# Nanobody interface with Jg25695 from Pararge aegeria

Target, the Jg25695 protein (possibly one domain of it): MGENLGVELSKAFSDLDIKMAETTQNIHVIDSQIGILKRAMHHTNVARQEISILPPETKAYKSVGRMFLLTDLTQVQSNLEEKIVALTTRTNELEAKKKCLEQSLKESEQNLKEMQKQHKEMNENHST

Starting nanobody (VHH): QVQLQESGGGLVQAGGSLRLSCATSTHLDNIGAVAWFRQAPGKEREFVAVLKLLIGETDYANSVKNRFTISRDNAKNTVYLQMNSLKPEDTAVYYCAAGNLGDGWYREEDYDNWGQGTQVTVSS

Predicted starting complex, target first:
């Protein structure tokens, strides 16, 4: 009887530990993705700033595979701004998801501590 | 984690076209990048193309630029490699790979999940 309870409690600890490890890994993946997005935003902003100081009549070429196409600086600026908005939106989505996962991890940690406390108290109550 | 399945390989004459498919087990929005690699007999596996899903960019090995196009269909959770103007040198087993970690795009170690590969044979 006590052996069956011990096996079920051990499985509950193991299941919770697995869940916490998975959540931690997901947070690490999201952090890596946020870093990638922020570097892409930085590079896009640098390009936007360099283009914004050019005379309006400046000719610009856009690489299309192996070809270069003459393109309007206004269109280039608009495309860069749209990309910055898209990258920023994605970054904000990932930051919100990370906060949710961090809260889930804290709750799992508290659950684990409470299970350990209850297990220890039950063992002490059975000891003479 | 992410399971990948390639399809669309086969035998084609030089100058012909073929489209490879890489079906993923999860939504493409949850994948940082999908890439194609290939391995010819007796050679090392080499990078072919990447779709950097996280940042919306693509890139290609010099040997396939302007002949191959990587694309996606979000509704089908599938990434495609359209291969045009095929040459006998393109004969290889083609693999798709998916990665979510780091900021490397071009090396095998940048990718955590791999398909089984599909054979492409280009006859002269």
């Amino acid at each position: 009887m006590g052996e069956n309870l011990g096996v079920e409690l051990s499985k509950a600890f193991s299941d919770l530990d697995i869940k916490m490890a998975e959540t931690t890994q997901n947070i690490h993946v999201i952090d890596s993705q946020i870093g990638i997005l922020k570097r892409a935003m930085h590079h896009t902003n640098v390009a936007r700033q360099e283009i914004s100081i050019l005379p309006p009549e400046t000719k610009a070429y856009k690489s299309v595979g192996r070809m270069f196409l003459l393109t309007d600086l206004t269109q280039v600026q608009s495309n860069l701004e749209e990309k910055i908005v898209a990258l920023t939106t994605r970054t904000n989505e990932l930051e919100a998801k990370k906060k949710c996962l961090e809260q889930s991890l804290k709750e799992s940690e508290q659950n684990l501590k409470e299970m350990q406390k209850q297990h220890k108290e039950m063992n002490e109550n059975h000891s003479t | 984690q992410v399971q990948l399945q390639e399809s669309g390989g086969g035998l084609v004459q030089a100058g012909g076209s073929l489209r490879l498919s890489c079906a993923t087990s999860t939504h493409l929005d949850n994948i940082g990048a999908v890439a194609w690699f290939r391995q010819a007999p007796g050679k090392e596996r080499e990078f072919v193309a990447v779709l950097k899903l996280l940042i919306g960019e693509t890139d290609y090995a010099n040997s396939v630029k302007n002949r191959f196009t990587i694309s996606r269909d979000n509704a089908k959770n599938t990434v495609y490699l359209q291969m045009n103007s095929l040459k006998p040198e393109d004969t290889a087993v083609y693999y798709c790979a998916a990665g979510n970690l780091g900021d490397g795009w071009y090396r095998e170690e940048d990718y955590d999940n791999w398909g089984q590969g599909t054979q492409v044979t280009v006859s002269s």

The site is a helical surface of the target, where hydrophobic Val29, Ile36, Leu37, Ala40, Leu87 and Leu94 lie among polar Ser32 and Gln33 and basic Lys83 and Arg90. Residues are numbered sequentially along each chain, without an antibody numbering scheme. All complexes here are computed models, so every binding outcome is a prediction rather than a measurement.

Each candidate mutates the working design, meaning the best binder so far, and is compared with it.

## CDR3 and its neighbouring loops

Candidate 1, p.Leu54Gln + p.Leu101Phe + p.Gly102Asp, is predicted to weaken binding greatly. In the starting binder, CDR2 Leu54 rests against target Gln33, Ile36 and Leu37. In CDR3, Leu101 meets target Val29 and Gly102 makes a backbone hydrogen bond to target Ser32. The mutant cannot be placed reliably. A polar amide may suit the hydrophobic patch poorly, but the larger CDR3 side chains could also be responsible.

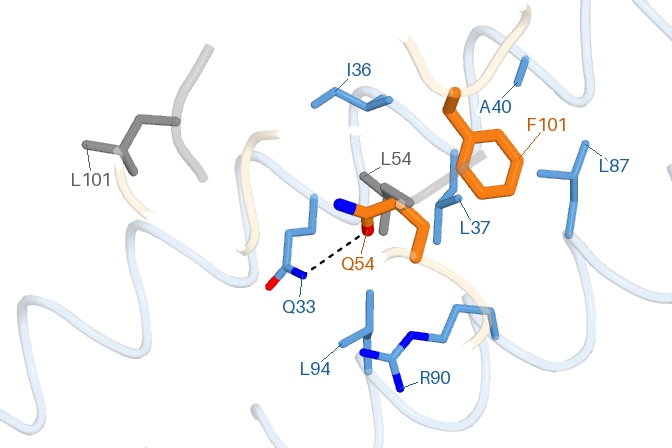
Mutations p.Leu54Gln + p.Leu101Phe, with old side chains in gray, new ones in orange, and target residues including Gln33, Ile36 and Leu37 in blue. Throughout, dashed lines are the polar contacts of just the one model drawn; the text counts only contacts that most of the models share.

Candidate 2 carries p.Asn100Phe + p.Leu101Tyr + p.Asp103Ser and comes out far behind in the prediction. Binder Asn100 only grazes target Val29 and Gln33, beside the Leu101 contact, while Asp103 lies against target Ile36 and forms a salt bridge with Arg39. Serine removes that charge, and the aromatic rings may crowd the loop. With no dependable model of the new interface, these effects cannot be separated.

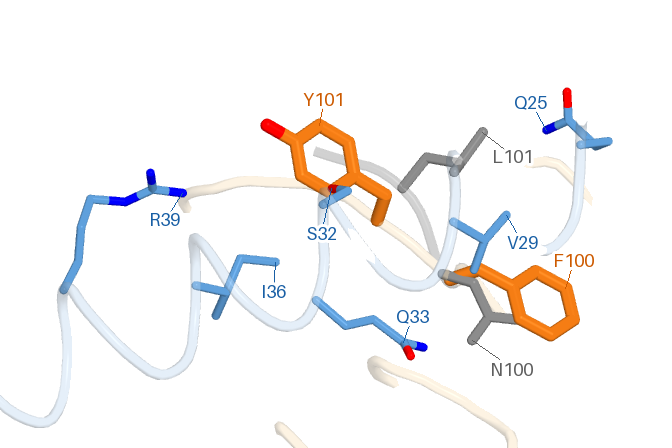
Mutations p.Asn100Phe + p.Leu101Tyr overlaid on the earlier pose, near target Val29, Ser32, Gln33 and Ile36.

Candidate 3, p.Asp29Asn + p.Asn30Asp + p.Gly102Thr, is superior by the score. In CDR1, position 29 keeps its backbone hydrogen bond to target Arg90, and position 30 has no consistent contact before or after. Thr102 exchanges the glycine's hydrogen bond for a light touch on target Ser32 and Ile36. These contacts do not explain the gain, and no single mutation can be credited. All three enter the working design.

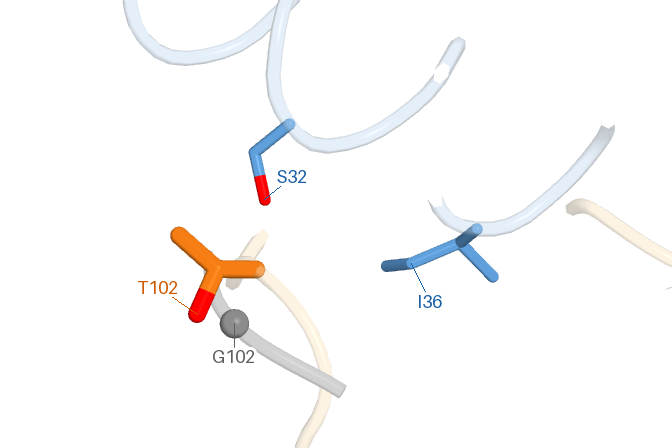
Mutation p.Gly102Thr beside target Ser32 and Ile36.

## The hydrophobic pair in CDR2

With p.Leu54Arg alone, candidate 4 is far inferior by the score. The leucine fits against target Gln33, Ile36 and Leu37, whereas the arginine variant finds no convincing position. A long, charged side chain is probably costly to bury against these aliphatic residues, and nearby target Arg90 may repel it.

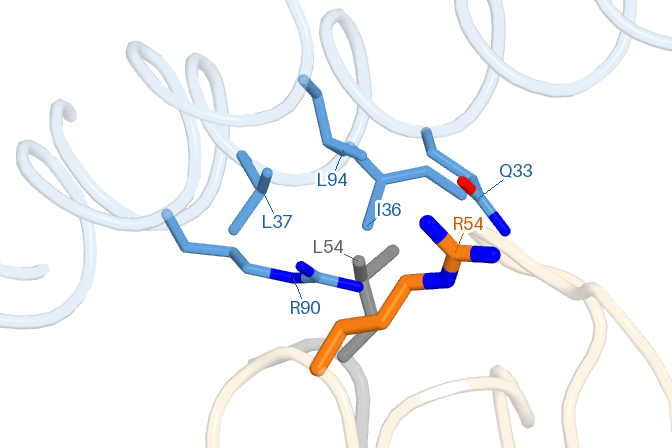
Mutation p.Leu54Arg overlaid on the earlier pose, with target Gln33, Ile36, Leu37, Arg90 and Leu94.

Candidate 5, p.Ile55Thr, is predicted to weaken binding sharply. Binder Ile55 nestles among target Leu37, Ala40 and Leu87, and with threonine the docking becomes uncertain. Threonine keeps the branched shape but is smaller and bears a hydroxyl, which suggests that this spot needs nonpolar bulk.

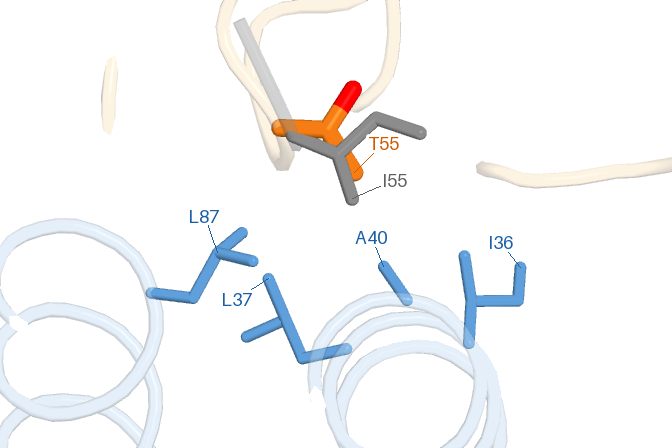
Mutation p.Ile55Thr among target Ile36, Leu37, Ala40 and Leu87.

## The loops around target Ile36

Candidate 6 introduces p.Asp103Thr and falls far behind in the prediction. In the working design, Asp103 merely brushes target Ile36 and no longer shows its salt bridge to Arg39. Even so, the threonine variant yields no trustworthy complex. So faint a contact does not account for the loss, although an effect on loop shape is possible.

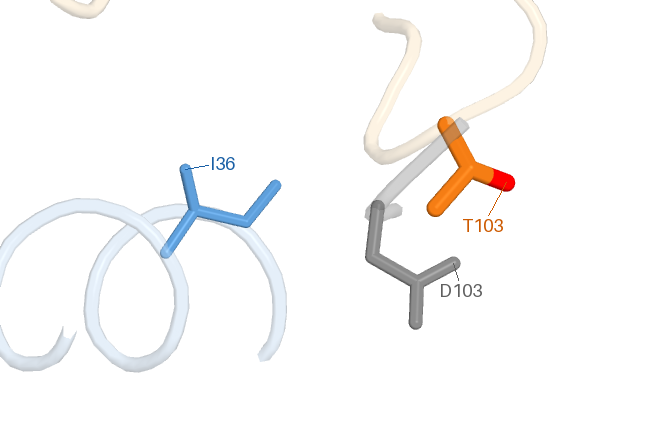
Mutation p.Asp103Thr next to target Ile36.

The combination p.Leu54Arg + p.Glu57Leu + p.Asp103Asn makes candidate 7 greatly inferior by the score. Binder Glu57 lies along target Lys83 and pairs with its charge, which leucine cannot do. The Leu54 packing and the light Asp103 contact are also at stake, and the mutant's placement is unresolved. Since p.Leu54Arg is very damaging by itself, the result says little about the other two mutations.

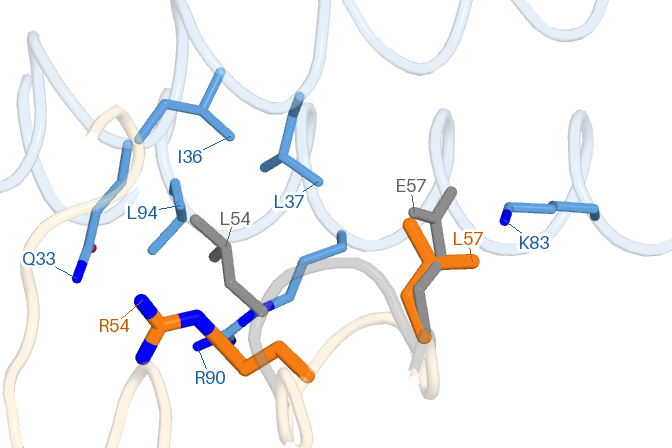
Mutations p.Leu54Arg + p.Glu57Leu overlaid on the earlier pose, with target residues including Ile36, Leu37 and Lys83.

Candidate 8, p.Leu101Gly, is predicted to strengthen binding greatly. By this stage Leu101 has no stable contact with the target, and the glycine only skims target Ile36. Binder Trp105 loses its packing against Ile36, while Thr102 now sits firmly against target Ser32, Gln33 and Ile36. Removing an idle side chain and freeing the backbone may let CDR3 settle more closely on the helix. The mutation joins the working design.

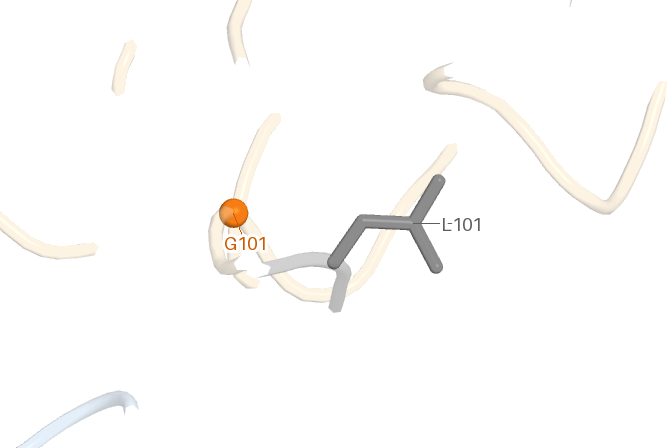
Mutation p.Leu101Gly, with the previous binder overlaid on the new pose.

## CDR2 against target Leu37, Ala40 and Leu87

Candidate 9, p.Leu54Ser + p.Ile55Ser + p.Gly56Leu, comes out far behind in the prediction. Binder Leu54 and Ile55 together cover target Gln33, Ile36, Leu37, Ala40 and Leu87, and Gly56 just reaches Lys83. No credible arrangement emerges for the mutant. The serines remove much of the loop's hydrophobic surface, a likely cause, though replacing the glycine could also strain the backbone.

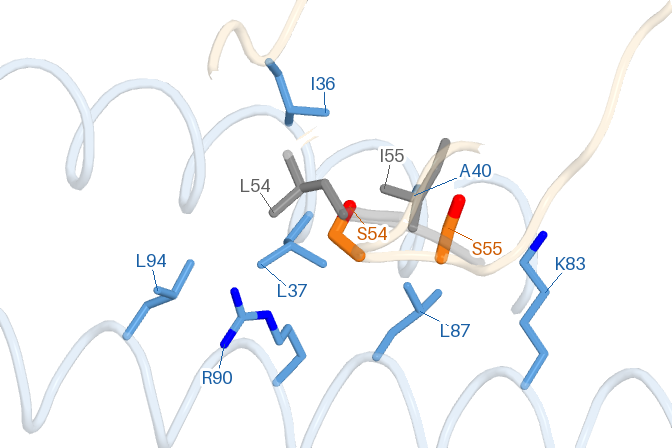
Mutations p.Leu54Ser + p.Ile55Ser overlaid on the earlier pose, near target Ile36, Leu37, Ala40 and Leu87.

In candidate 10, p.Ile55Pro is predicted to weaken binding severely. The isoleucine's contacts with target Leu37, Ala40 and Leu87 give way to an ill-defined interface. Proline is largely nonpolar, but it has less reach and restricts the backbone. Like threonine, it probably fails to fill the space that isoleucine occupies.

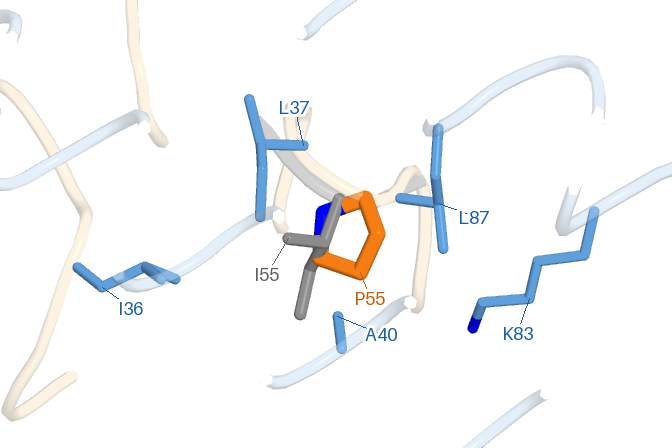
Mutation p.Ile55Pro overlaid on the earlier pose, with target Ile36, Leu37, Ala40, Lys83 and Leu87.

## The contacts with target Arg90 and Lys83

Candidate 11, p.Asn29Trp + p.Leu54Tyr + p.Thr102Trp, is far inferior by the score. Binder Asn29 provides the backbone hydrogen bond to target Arg90, and Leu54 and Thr102 both press against target Gln33 and Ile36. The aromatic variant cannot be positioned with confidence. Large rings may not fit these close contacts, but the share of each mutation is unknown.

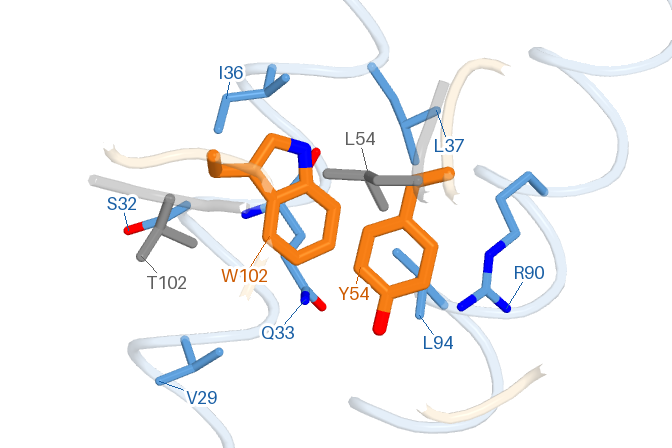
Mutations p.Leu54Tyr + p.Thr102Trp overlaid on the earlier pose, near target Ser32, Gln33, Ile36 and Leu37.

Candidate 12, p.Asn29Ser, comes out about level in the prediction. Serine preserves the hydrogen bond to target Arg90, although binder Ile55 loses its contact with target Leu37. The bond appears with aspartate, asparagine and serine alike, which suggests that it depends little on which small polar side chain is present. The working design keeps Asn29.

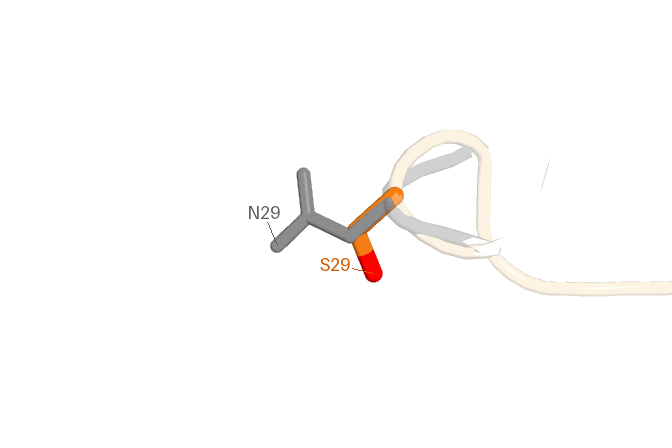
Close-up of p.Asn29Ser in the binder.

For candidate 13, p.Asn29Asp + p.Leu54Phe + p.Glu57Asp is predicted to weaken binding greatly. The original residues engage target Arg90, the patch around Ile36, and Lys83 respectively, and the mutant model is too uncertain to show new contacts. Asp29 supports the Arg90 bond in the starting binder, so suspicion falls more on the rigid phenylalanine ring or the shorter acid at position 57. Neither is tested alone.

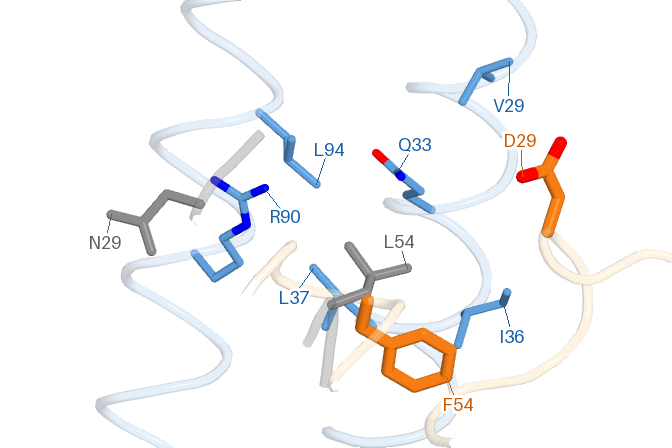
Mutations p.Asn29Asp + p.Leu54Phe with target residues including Gln33, Ile36, Leu37 and Arg90.

Candidate 14, p.Asn29Tyr, ends up far behind in the prediction. Asparagine supports the backbone bond to target Arg90, but tyrosine leaves the binder without a well-defined position. Set beside the serine result, this points to a size limit, since even a backbone contact needs room for the adjoining side chain.

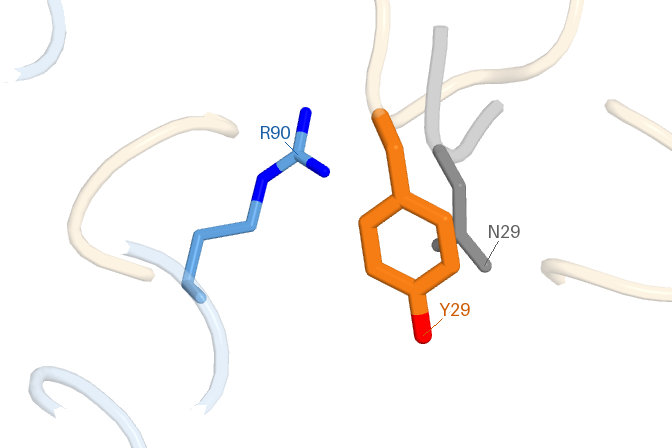
Mutation p.Asn29Tyr beside target Arg90.

Candidate 15 carries p.Glu57Trp and is inferior by the score, by a wide margin. The glutamate both leans on target Lys83 and forms a salt bridge with it, while the tryptophan variant has no reliable fit. Loss of the charge pair, added bulk or both could explain the result.

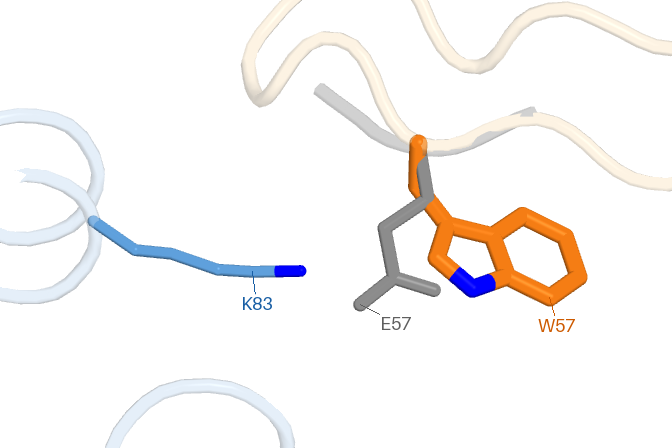
Mutation p.Glu57Trp overlaid on the earlier pose, beside target Lys83.

## The interface as a whole

The best design is candidate 8, which differs from the start by p.Asp29Asn + p.Asn30Asp + p.Leu101Gly + p.Gly102Thr. It comes out far ahead of the starting nanobody in the prediction, and its interface is modelled with moderate confidence.

Final sequence: QVQLQESGGGLVQAGGSLRLSCATSTHLNDIGAVAWFRQAPGKEREFVAVLKLLIGETDYANSVKNRFTISRDNAKNTVYLQMNSLKPEDTAVYYCAAGNGTDGWYREEDYDNWGQGTQVTVSS

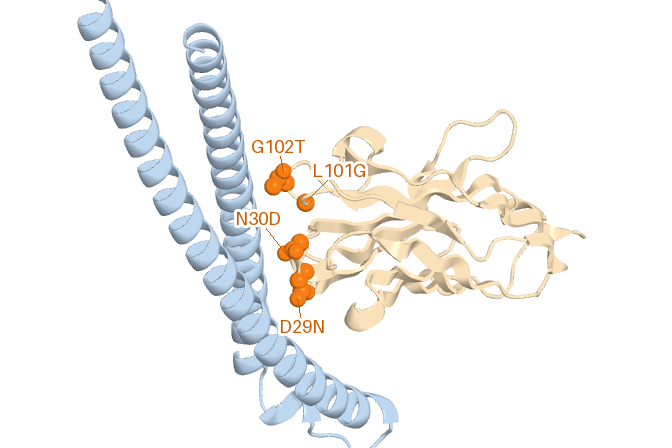
The whole final complex, with the target in pale blue, the binder in pale orange, and side chains that differ from the start as orange spheres.

The predictions favor a binder with an aliphatic centre in CDR2: Leu54 against target Gln33, Ile36 and Leu37, and Ile55 against target Leu37, Ala40 and Leu87. Around it, they favor glutamate at position 57 to pair with target Lys83, and a small polar residue at position 29 for the backbone bond to target Arg90.

In CDR3, the preferred arrangement has glycine at position 101. On one side of it, Asn100 lies against target Val29 and makes a backbone hydrogen bond to Gln33. On the other, Thr102 covers target Ser32, Gln33 and Ile36. Binder Asp103 is worth retaining, although its contacts do not show why.

Single mutations argue against arginine at binder position 54, threonine or proline at 55, threonine at 103, and large aromatics at 29 or 57. Polar and aromatic replacements for Leu54 also look unfavorable, though that evidence comes only from combined mutations.